Predicted effects of successive swaps in an antibody Fv against a cupin-family target

The target is a mannose-6-phosphate isomerase-like protein of the cupin superfamily. The site addressed here poses a mixed chemical problem. Acidic side chains are scattered across it, some on flexible loops and some on strands, and they sit among arginines, a glycine-rich loop and a few exposed aromatic and aliphatic residues. A binder must therefore pair charges without placing like beside like, and must also cover the greasy patches. The structures and the changes in binding described here were all computed, not measured, and whether any of these designs really binds is unknown.

Target sequence: MPASVIDRRDGRPDGENWTENFEELPGGAGISIILESTSEAGAGPRLHRHPYAETFVIRRGSAVFTIGADKVAARAGQVLVVPAGTPHKFTTGPDGYEAVHIHAGPRFVTEWLE

Starting Fv, VH then VL: VH: EVQLQESGPSLVKPSQTLSLTCSVTGDFRSIYRWSWIRKFPGNKLEYMGYINYYESIHYHPSLKSRISITRDTSKNQYYLQLNSVTTEDTATYYCASNDLDVWGAGTTVTVSS VL: DIVLTQSPATLSVTPGDSVSLSCRASQSIRNKLHWYQQKSHESPRLLIKYANRLVSGIPSRFSGSGSGTDFTLSINSVETEDFGMYFCQQSYIASKTFGGGTKLEIK

Structure prediction before any mutation:
Amino acid sequence: MPASVIDRRDGRPDGENWTENFEELPGGAGISIILESTSEAGAGPRLHRHPYAETFVIRRGSAVFTIGADKVAARAGQVLVVPAGTPHKFTTGPDGYEAVHIHAGPRFVTEWLE
Amino acid sequence: EVQLQESGPSLVKPSQTLSLTCSVTGDFRSIYRWSWIRKFPGNKLEYMGYINYYESIHYHPSLKSRISITRDTSKNQYYLQLNSVTTEDTATYYCASNDLDVWGAGTTVTVSS
Amino acid sequence: DIVLTQSPATLSVTPGDSVSLSCRASQSIRNKLHWYQQKSHESPRLLIKYANRLVSGIPSRFSGSGSGTDFTLSINSVETEDFGMYFCQQSYIASKTFGGGTKLEIK
């Protein structure tokens, strides 16, 4: 199959707070991707889980993750993996947060626990 | 190009729940965050909270016990519920996209007996 | 909460005047300060983001400056269409706040 180039909607994000989502990627890629950026402290999702693992590639800033019963501080330069079925959430730190979230499934599947 | 339009009741009685809808048309897939803001009589603006694409939510601390922001992606609609309203909740309510760069026209809600 | 204090509350000017509007934050918000215009019976309109970045489509007579706690919106040669309310807004934390506004009115 030829390679695919996926265009972003209406150009690039401007500013420091944005999210871009990619799912149902062609060619059998088998993952879904979130590109996330925020300059805001105290942001983050409600507690949730997925039927697949989620990998967080942290590019800027920091966040404190709740993963099961544990709290994990993560920061730029780290890669965090949350196993399939594991409840998690995070709260962004004082310098914000920028990361790539990789879902190990072709579509986002989320069970909200909060 | 994206347009936002608020809808809901213009009059709500004290102690009831205020429910508003934000309908999005145009290139709605460029929107990653939906916020609710209100303007009180006297021109004071208050940021109420947001929901993002992933249903990450933030609520203003003073409203946290009364506010709910939700969405229905199949209808491209975003909802505000504010419970137990009082006359102090009389305001013009706006929805806004992303970093508050596009705003709806606003809908005025009066809380009165 | 991060309190934003705008001054003056009202500014009366003649078209052609140049003006400056002040916004002071209760703590440093770095450059996370944005400016809005709201005319009567209209929605707020974003003018400046991140202290000094002019939004596409906004006239170049508008400019912003400052960082930390002290911020300024400047309008060179005010035009009749510029009269209305001006608000500052911080996005340093998720609990965003607005200033109380400055009314720009014709003298």

Residues are numbered sequentially along each chain. In the starting model, VH Arg33 and VL Lys96 formed salt bridges with target Glu40, VL Lys32 with Glu16, VL Lys49 with Asp14, and VL Arg30 with Asp95. VH Tyr32 lay against Thr19, VH Tyr53 and Tyr54 against Phe108, and VH Asp99 against Asn17. This Fv was the first template. Each variant was compared with the template of the moment and replaced it only if predicted to bind better.

The first variant carried two VL swaps, asparagine in place of Lys32 and threonine in place of Ile93, and its predicted binding to the target underperformed the template. Lys32, in CDR-L1, had formed a salt bridge with target Glu16 and rested on Ser39, while Ile93, in CDR-L3, only grazed Glu40 and Ala41. The variant gave no reliable pose. Asparagine carries no charge to offer Glu16, which may have contributed, but the two swaps cannot be separated. The template was kept.

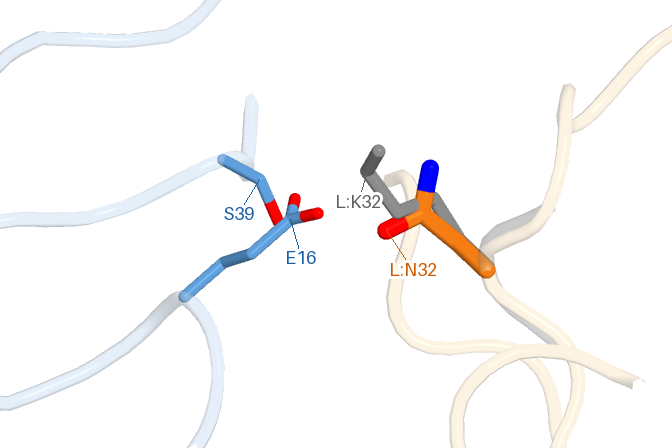
Close-up of VL asparagine (orange) in place of Lys32 (gray), laid onto the earlier design's pose, with target Glu16 and Ser39 in blue. Only one of the repeated predictions is pictured each time, with dashes for its possible hydrogen bonds; the description keeps to bonds found in a majority of the models.

The next variant had threonine in place of VH Asp27, in CDR-H1. Predicted binding to the target after this swap was reduced, tentatively. Asp27 had made no lasting contact with the target, and the threonine variant could not be placed with confidence, so the contacts do not explain the loss. The template stayed as it was.

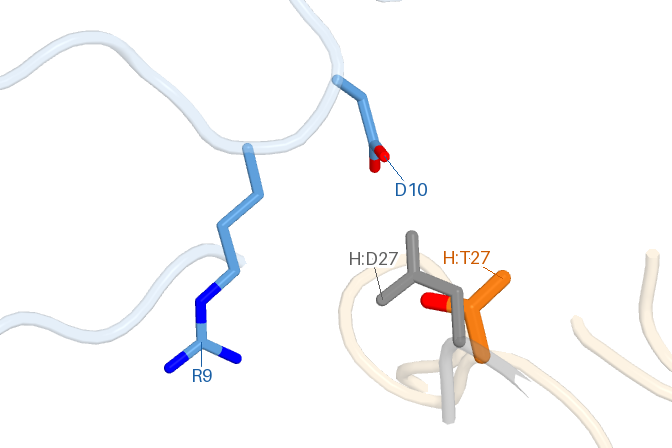
Close-up of threonine in place of VH Asp27, with target Arg9 and Asp10.

Given tyrosine in place of both VH Arg29 and VL Asn31, the model would expect binding that is diminished. Arg29, in CDR-H1, had lain against target Arg9; Asn31, in CDR-L1, had no stable partner. Neither tyrosine could be assigned a dependable contact, and nothing in the contacts shows which swap did the harm. The template was again retained.

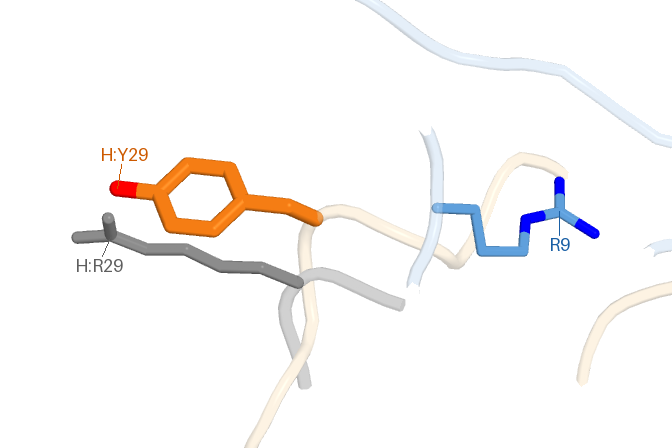
Close-up of tyrosine in place of VH Arg29, with target Arg9.

Another variant combined two VH swaps, phenylalanine in place of Tyr32 and isoleucine in place of Ser56. Against the template, it lost on predicted affinity. Tyr32, in CDR-H1, had rested on target Thr19, and Ser56, in CDR-H2, on Pro45. No trustworthy pose emerged for the pair, so the cause stayed open between them. The template did not change.

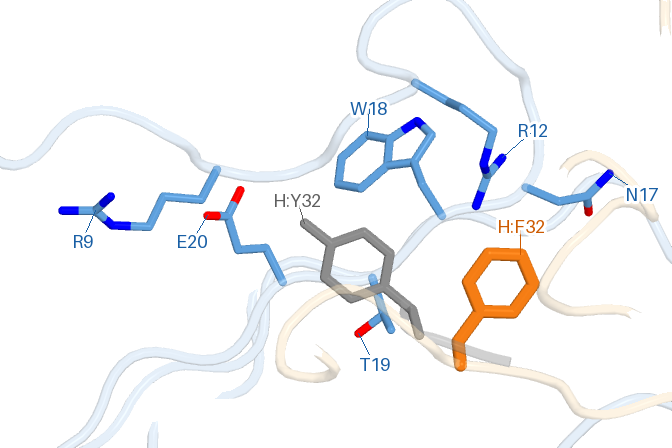
Close-up of phenylalanine in place of VH Tyr32, with target Arg9, Arg12, Asn17, Trp18, Thr19 and Glu20.

Phenylalanine in place of VH Tyr32 was then tried with a different partner, valine in place of VL Ala94. This variant's predicted binding to the target outperformed the template. Phe32 now lay against target Asn17 and Trp18 instead of Thr19. Val94, in CDR-L3, kept the backbone-to-backbone hydrogen bond with Ala41 and added contact with Gly42 and Ala43. Both new side chains may have gained from nonpolar contact, though their shares are unknown. Since the same phenylalanine had accompanied a loss beside Ile56, its partner evidently mattered. This variant became the template.

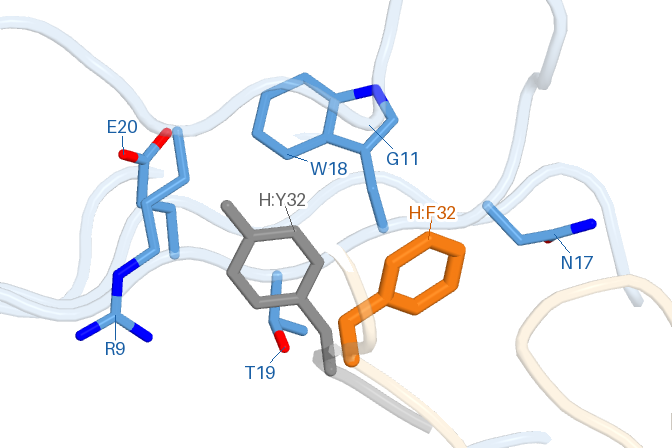
Close-up of phenylalanine in place of VH Tyr32, with target Arg9, Gly11, Asn17, Trp18, Thr19 and Glu20.

Predicted binding to the target after glutamate replaced VH Asp99, in CDR-H3, was improved, tentatively. Asp99 had hydrogen-bonded to and packed against target Asn17, with its negative charge close to that of Glu40. Glu99 kept its hold on Asn17, touched Gly15, and added side-chain hydrogen bonds to the backbone of Glu16 and Asn17; the clash of charge with Glu40 was no longer seen. The likely reason is reach, as glutamate has the same charge on a longer side chain. Glu99 was carried forward.

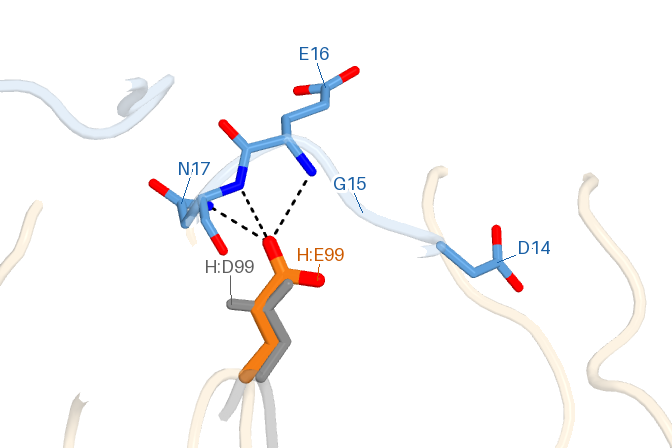
Close-up of glutamate in place of VH Asp99, with target Asp14, Gly15, Glu16 and Asn17.

Given leucine in place of VH Tyr54 and lysine in place of VL Tyr92, the model would expect binding that is improved. In CDR-H2, Tyr54 had hydrogen-bonded to target Glu36, whereas Leu54 rested on Ile34, a match of nonpolar surfaces. In CDR-L3, Lys92 preserved the backbone pairing with Ala41 and its side chain hydrogen-bonded to the backbone of Pro94, a bond that VL Arg30 gave up. The gain belongs to the pair and cannot be divided. Both swaps entered the template.

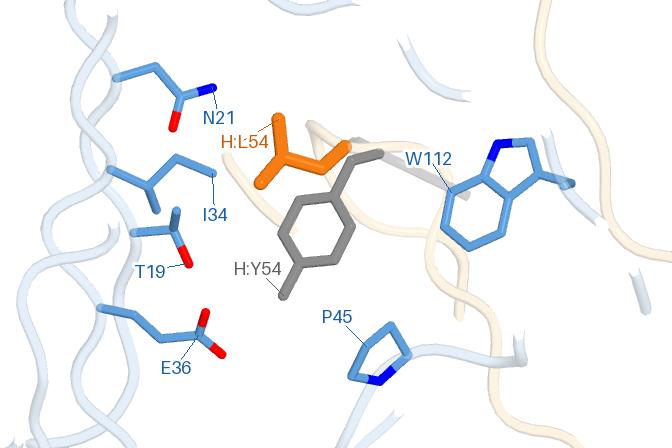
Close-up of leucine in place of VH Tyr54, with target Thr19, Asn21, Ile34, Glu36, Pro45 and Trp112.

The following variant had proline in place of VH Arg33 and tyrosine in place of VL Val94. Against the template, it lost heavily on predicted affinity. Arg33, in CDR-H1, had held target Glu40 by a salt bridge, and Val94 had covered Gly42 and Ala43. The variant had no pose worth relying on. Proline cannot supply the positive charge that Glu40 had been paired with, a probable factor, but the bulkier Tyr94 may also have contributed. The template was unchanged.

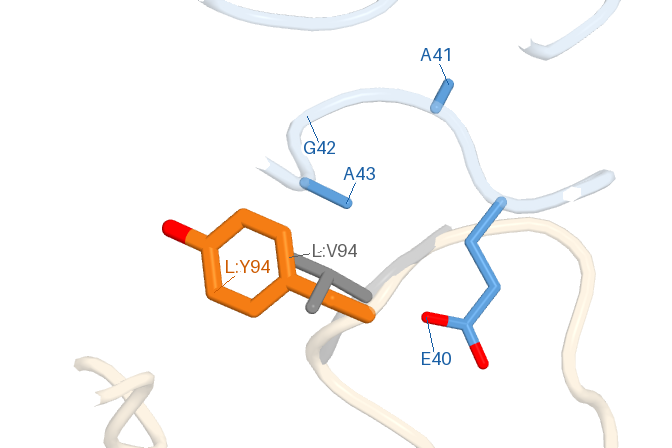
Close-up of tyrosine in place of VL Val94, laid onto the earlier design's pose, with target Glu40, Ala41, Gly42 and Ala43.

Two VL swaps came next, histidine in place of Asn31 and alanine in place of Val94, and this variant's predicted binding to the target fell far below the template's. His31 gained a hydrogen bond and packing with target Glu16, yet neighbouring Lys32 lost its salt bridge to that same residue and turned to the backbone of Ser39. Ala94 kept the backbone bond to Ala41 but no longer touched Gly42. The lost salt bridge and the smaller side chain could both have cost binding; the pairing leaves their weights unknown. The template was kept.

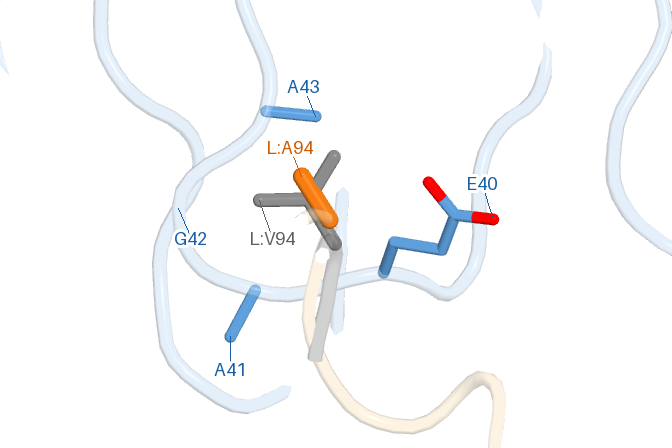
Close-up of alanine in place of VL Val94, with target Glu40, Ala41, Gly42 and Ala43.

Predicted binding to the target after lysine replaced VH Arg33 was greatly reduced, tentatively. Arg33 had made a salt bridge with target Glu40; the lysine variant yielded no pose firm enough to read. Both residues are positively charged, so charge alone does not seem to satisfy this position. Arg33 remained in the template.

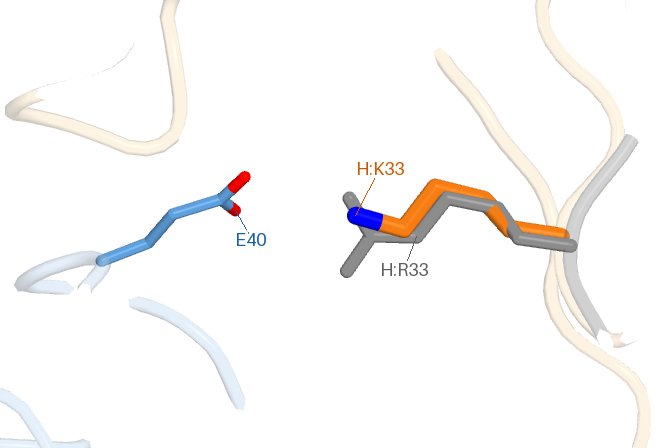
Close-up of lysine in place of VH Arg33, with target Glu40.

Given leucine in place of VL Ile93, the model would expect binding that is diminished. Both side chains only skimmed target Glu40 and Ala41, so the contacts offer no explanation. Ile93 was retained.

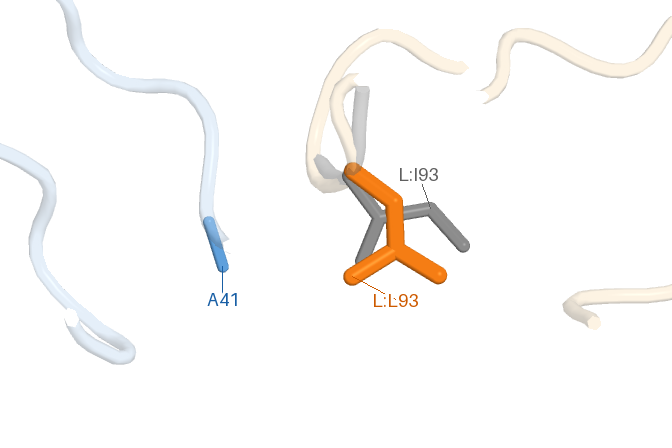
Close-up of leucine in place of VL Ile93, with target Ala41.

The next variant had aspartate in place of VH Leu54. Against the template, it lost heavily on predicted affinity. Leu54 had rested on target Ile34, whereas Asp54 brought a negative charge close to Glu36. Repulsion, together with the loss of nonpolar contact, is the likely reason. The small gain of VL Val94 touching Glu40 did not offset it. Leu54 stayed.

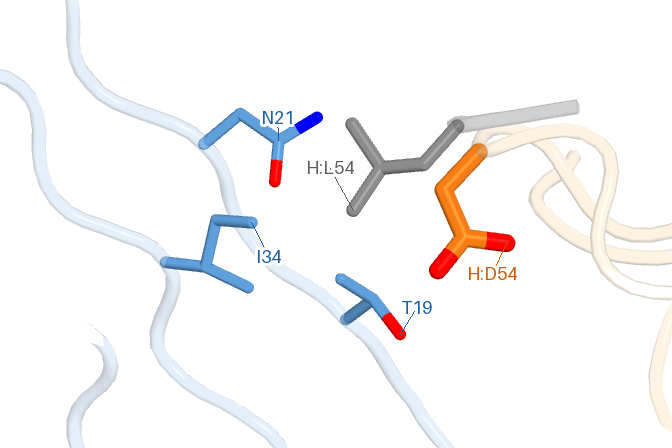
Close-up of aspartate in place of VH Leu54, with target Thr19, Asn21 and Ile34.

Tyrosine in place of VH Leu54 was paired with arginine in place of VL Tyr50, and this variant's predicted binding to the target underperformed the template. Tyr54 touched target Asn21 and Ile34 and hydrogen-bonded to Asn21. In CDR-L2, Arg50 still lay on Glu16 but lost the hydrogen bonds that Tyr50 had made to the Glu16 backbone and to Asn17. VH Tyr53 gained contact with Arg9, and VL Arg53 a salt bridge with Asp14. The lost Tyr50 bonds are a plausible cause, but not an isolated one. The template stood.

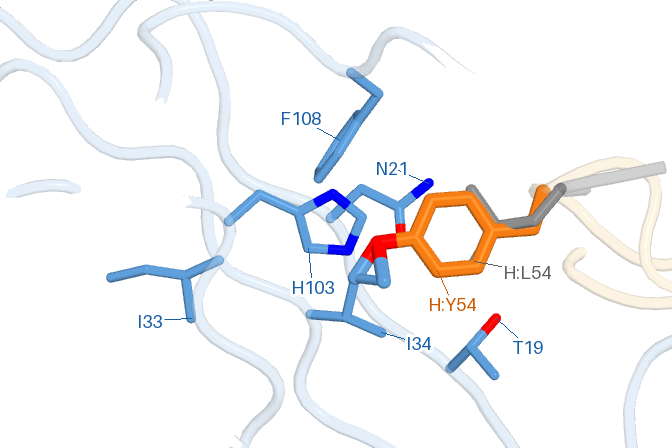
Close-up of tyrosine in place of VH Leu54, with target Thr19, Asn21, Ile33, Ile34, His103 and Phe108.

Predicted binding to the target after lysine replaced VH Asn52, in CDR-H2, was greatly improved, tentatively. Asn52 had no stable contact with the target. Lys52 formed a salt bridge with Glu36 and a hydrogen bond to Thr19. The opposite charges probably account for much of the gain, and here a single swap was responsible. Lys52 joined the template.

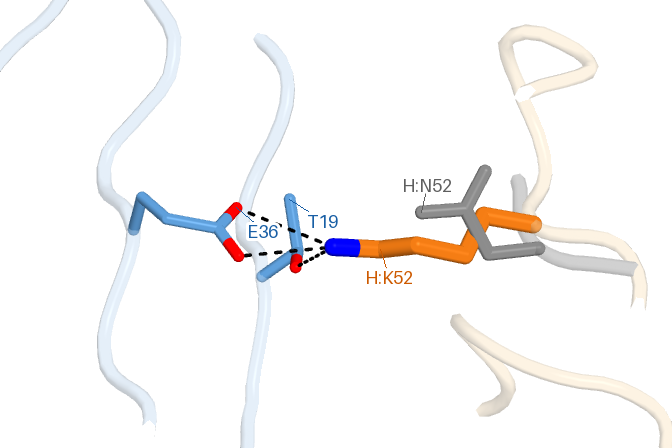
Close-up of lysine in place of VH Asn52, with target Thr19 and Glu36.

Given isoleucine in place of VH Glu55, also in CDR-H2, the model would expect binding that is diminished. Glu55 had lain against target Trp112; Ile55 moved to Ile34 and Glu36, and Leu54 let go of Asn21. Several contacts were gained nearby, including a backbone pairing between VH Ile57 and Gly44, so the contacts do not clearly explain the loss. Glu55 was kept.

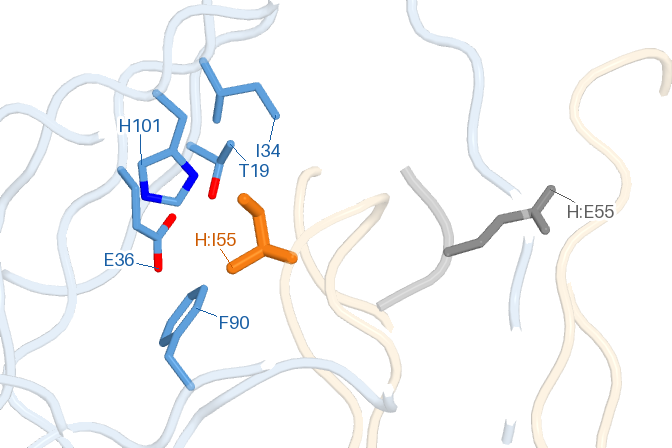
Close-up of isoleucine in place of VH Glu55, the old binder laid onto the new pose, with target Thr19, Ile34, Glu36, Phe90 and His101.

The last variant had arginine in place of VL Lys32. Against the template, it lost on predicted affinity. Lys32 had formed a salt bridge with target Glu16, while Arg32 made only glancing contact with Glu16, Ser39 and Asp95. VL Arg53 picked up a salt bridge with Glu16, without rescuing the prediction. Arginine keeps the charge but differs in size and shape, which may be why it fitted less well. Lys32 was retained.

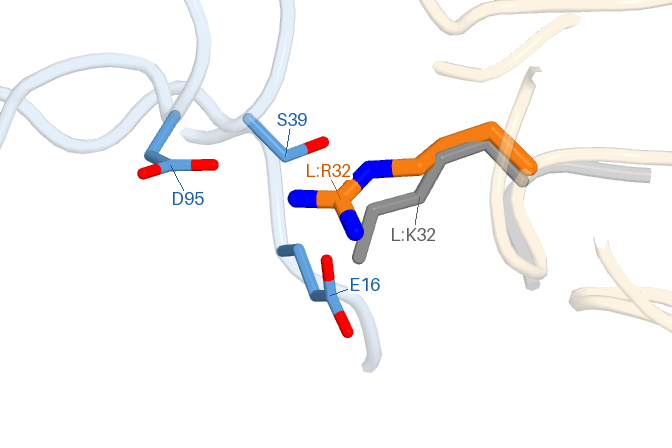
Close-up of arginine in place of VL Lys32, with target Glu16, Ser39 and Asp95.

The best design overall was thus the template that included Lys52. It differed from the starting Fv by VH Phe32, Lys52, Leu54 and Glu99 and VL Lys92 and Val94, and it was predicted to bind far better than the start.

Final Fv, VH then VL: VH: EVQLQESGPSLVKPSQTLSLTCSVTGDFRSIFRWSWIRKFPGNKLEYMGYIKYLESIHYHPSLKSRISITRDTSKNQYYLQLNSVTTEDTATYYCASNELDVWGAGTTVTVSS VL: DIVLTQSPATLSVTPGDSVSLSCRASQSIRNKLHWYQQKSHESPRLLIKYANRLVSGIPSRFSGSGSGTDFTLSINSVETEDFGMYFCQQSKIVSKTFGGGTKLEIK

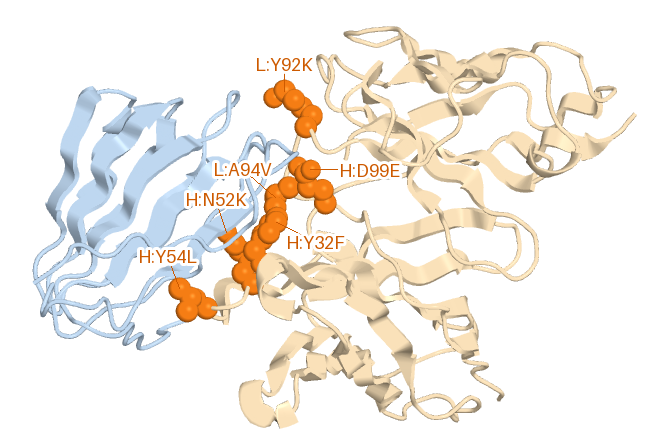
The whole final complex, target pale blue and binder pale orange, with the side chains that differ from the start shown as orange spheres.

Taken together, the predictions favor a binder that answers this target's acidic residues with well-placed basic ones. VH position 52 wants lysine for Glu36 and Thr19, the clearest single gain. VH position 33 wants arginine for Glu40, since even lysine was predicted to be much worse. VL position 32 wants lysine for Glu16; arginine alone was not an adequate substitute, and asparagine also lost, though alongside a second swap.

At VH position 54, leucine suits the nonpolar surface around Ile34 and Phe108. Aspartate, near Glu36, is to be avoided, and tyrosine looks less favorable, although it was only ever compared alongside other swaps. VH position 99 favors glutamate, an acid long enough to reach the loop at Glu16 and Asn17. VH Phe32 and VL Val94 appear to suit Trp18 and the Gly42–Ala43 stretch, with the doubt that they arrived together. Alanine and tyrosine at VL position 94 both accompanied large losses, again in paired swaps. VL Tyr50, which bonds to the Glu16 backbone, and VL Lys92, which bonds to that of Pro94, seem worth keeping on similarly shared evidence.

Finally, VH Asp27, VH Glu55 and VL Ile93 are best left alone: the one swap tried singly at each was predicted to weaken binding, for reasons the contacts do not make clear.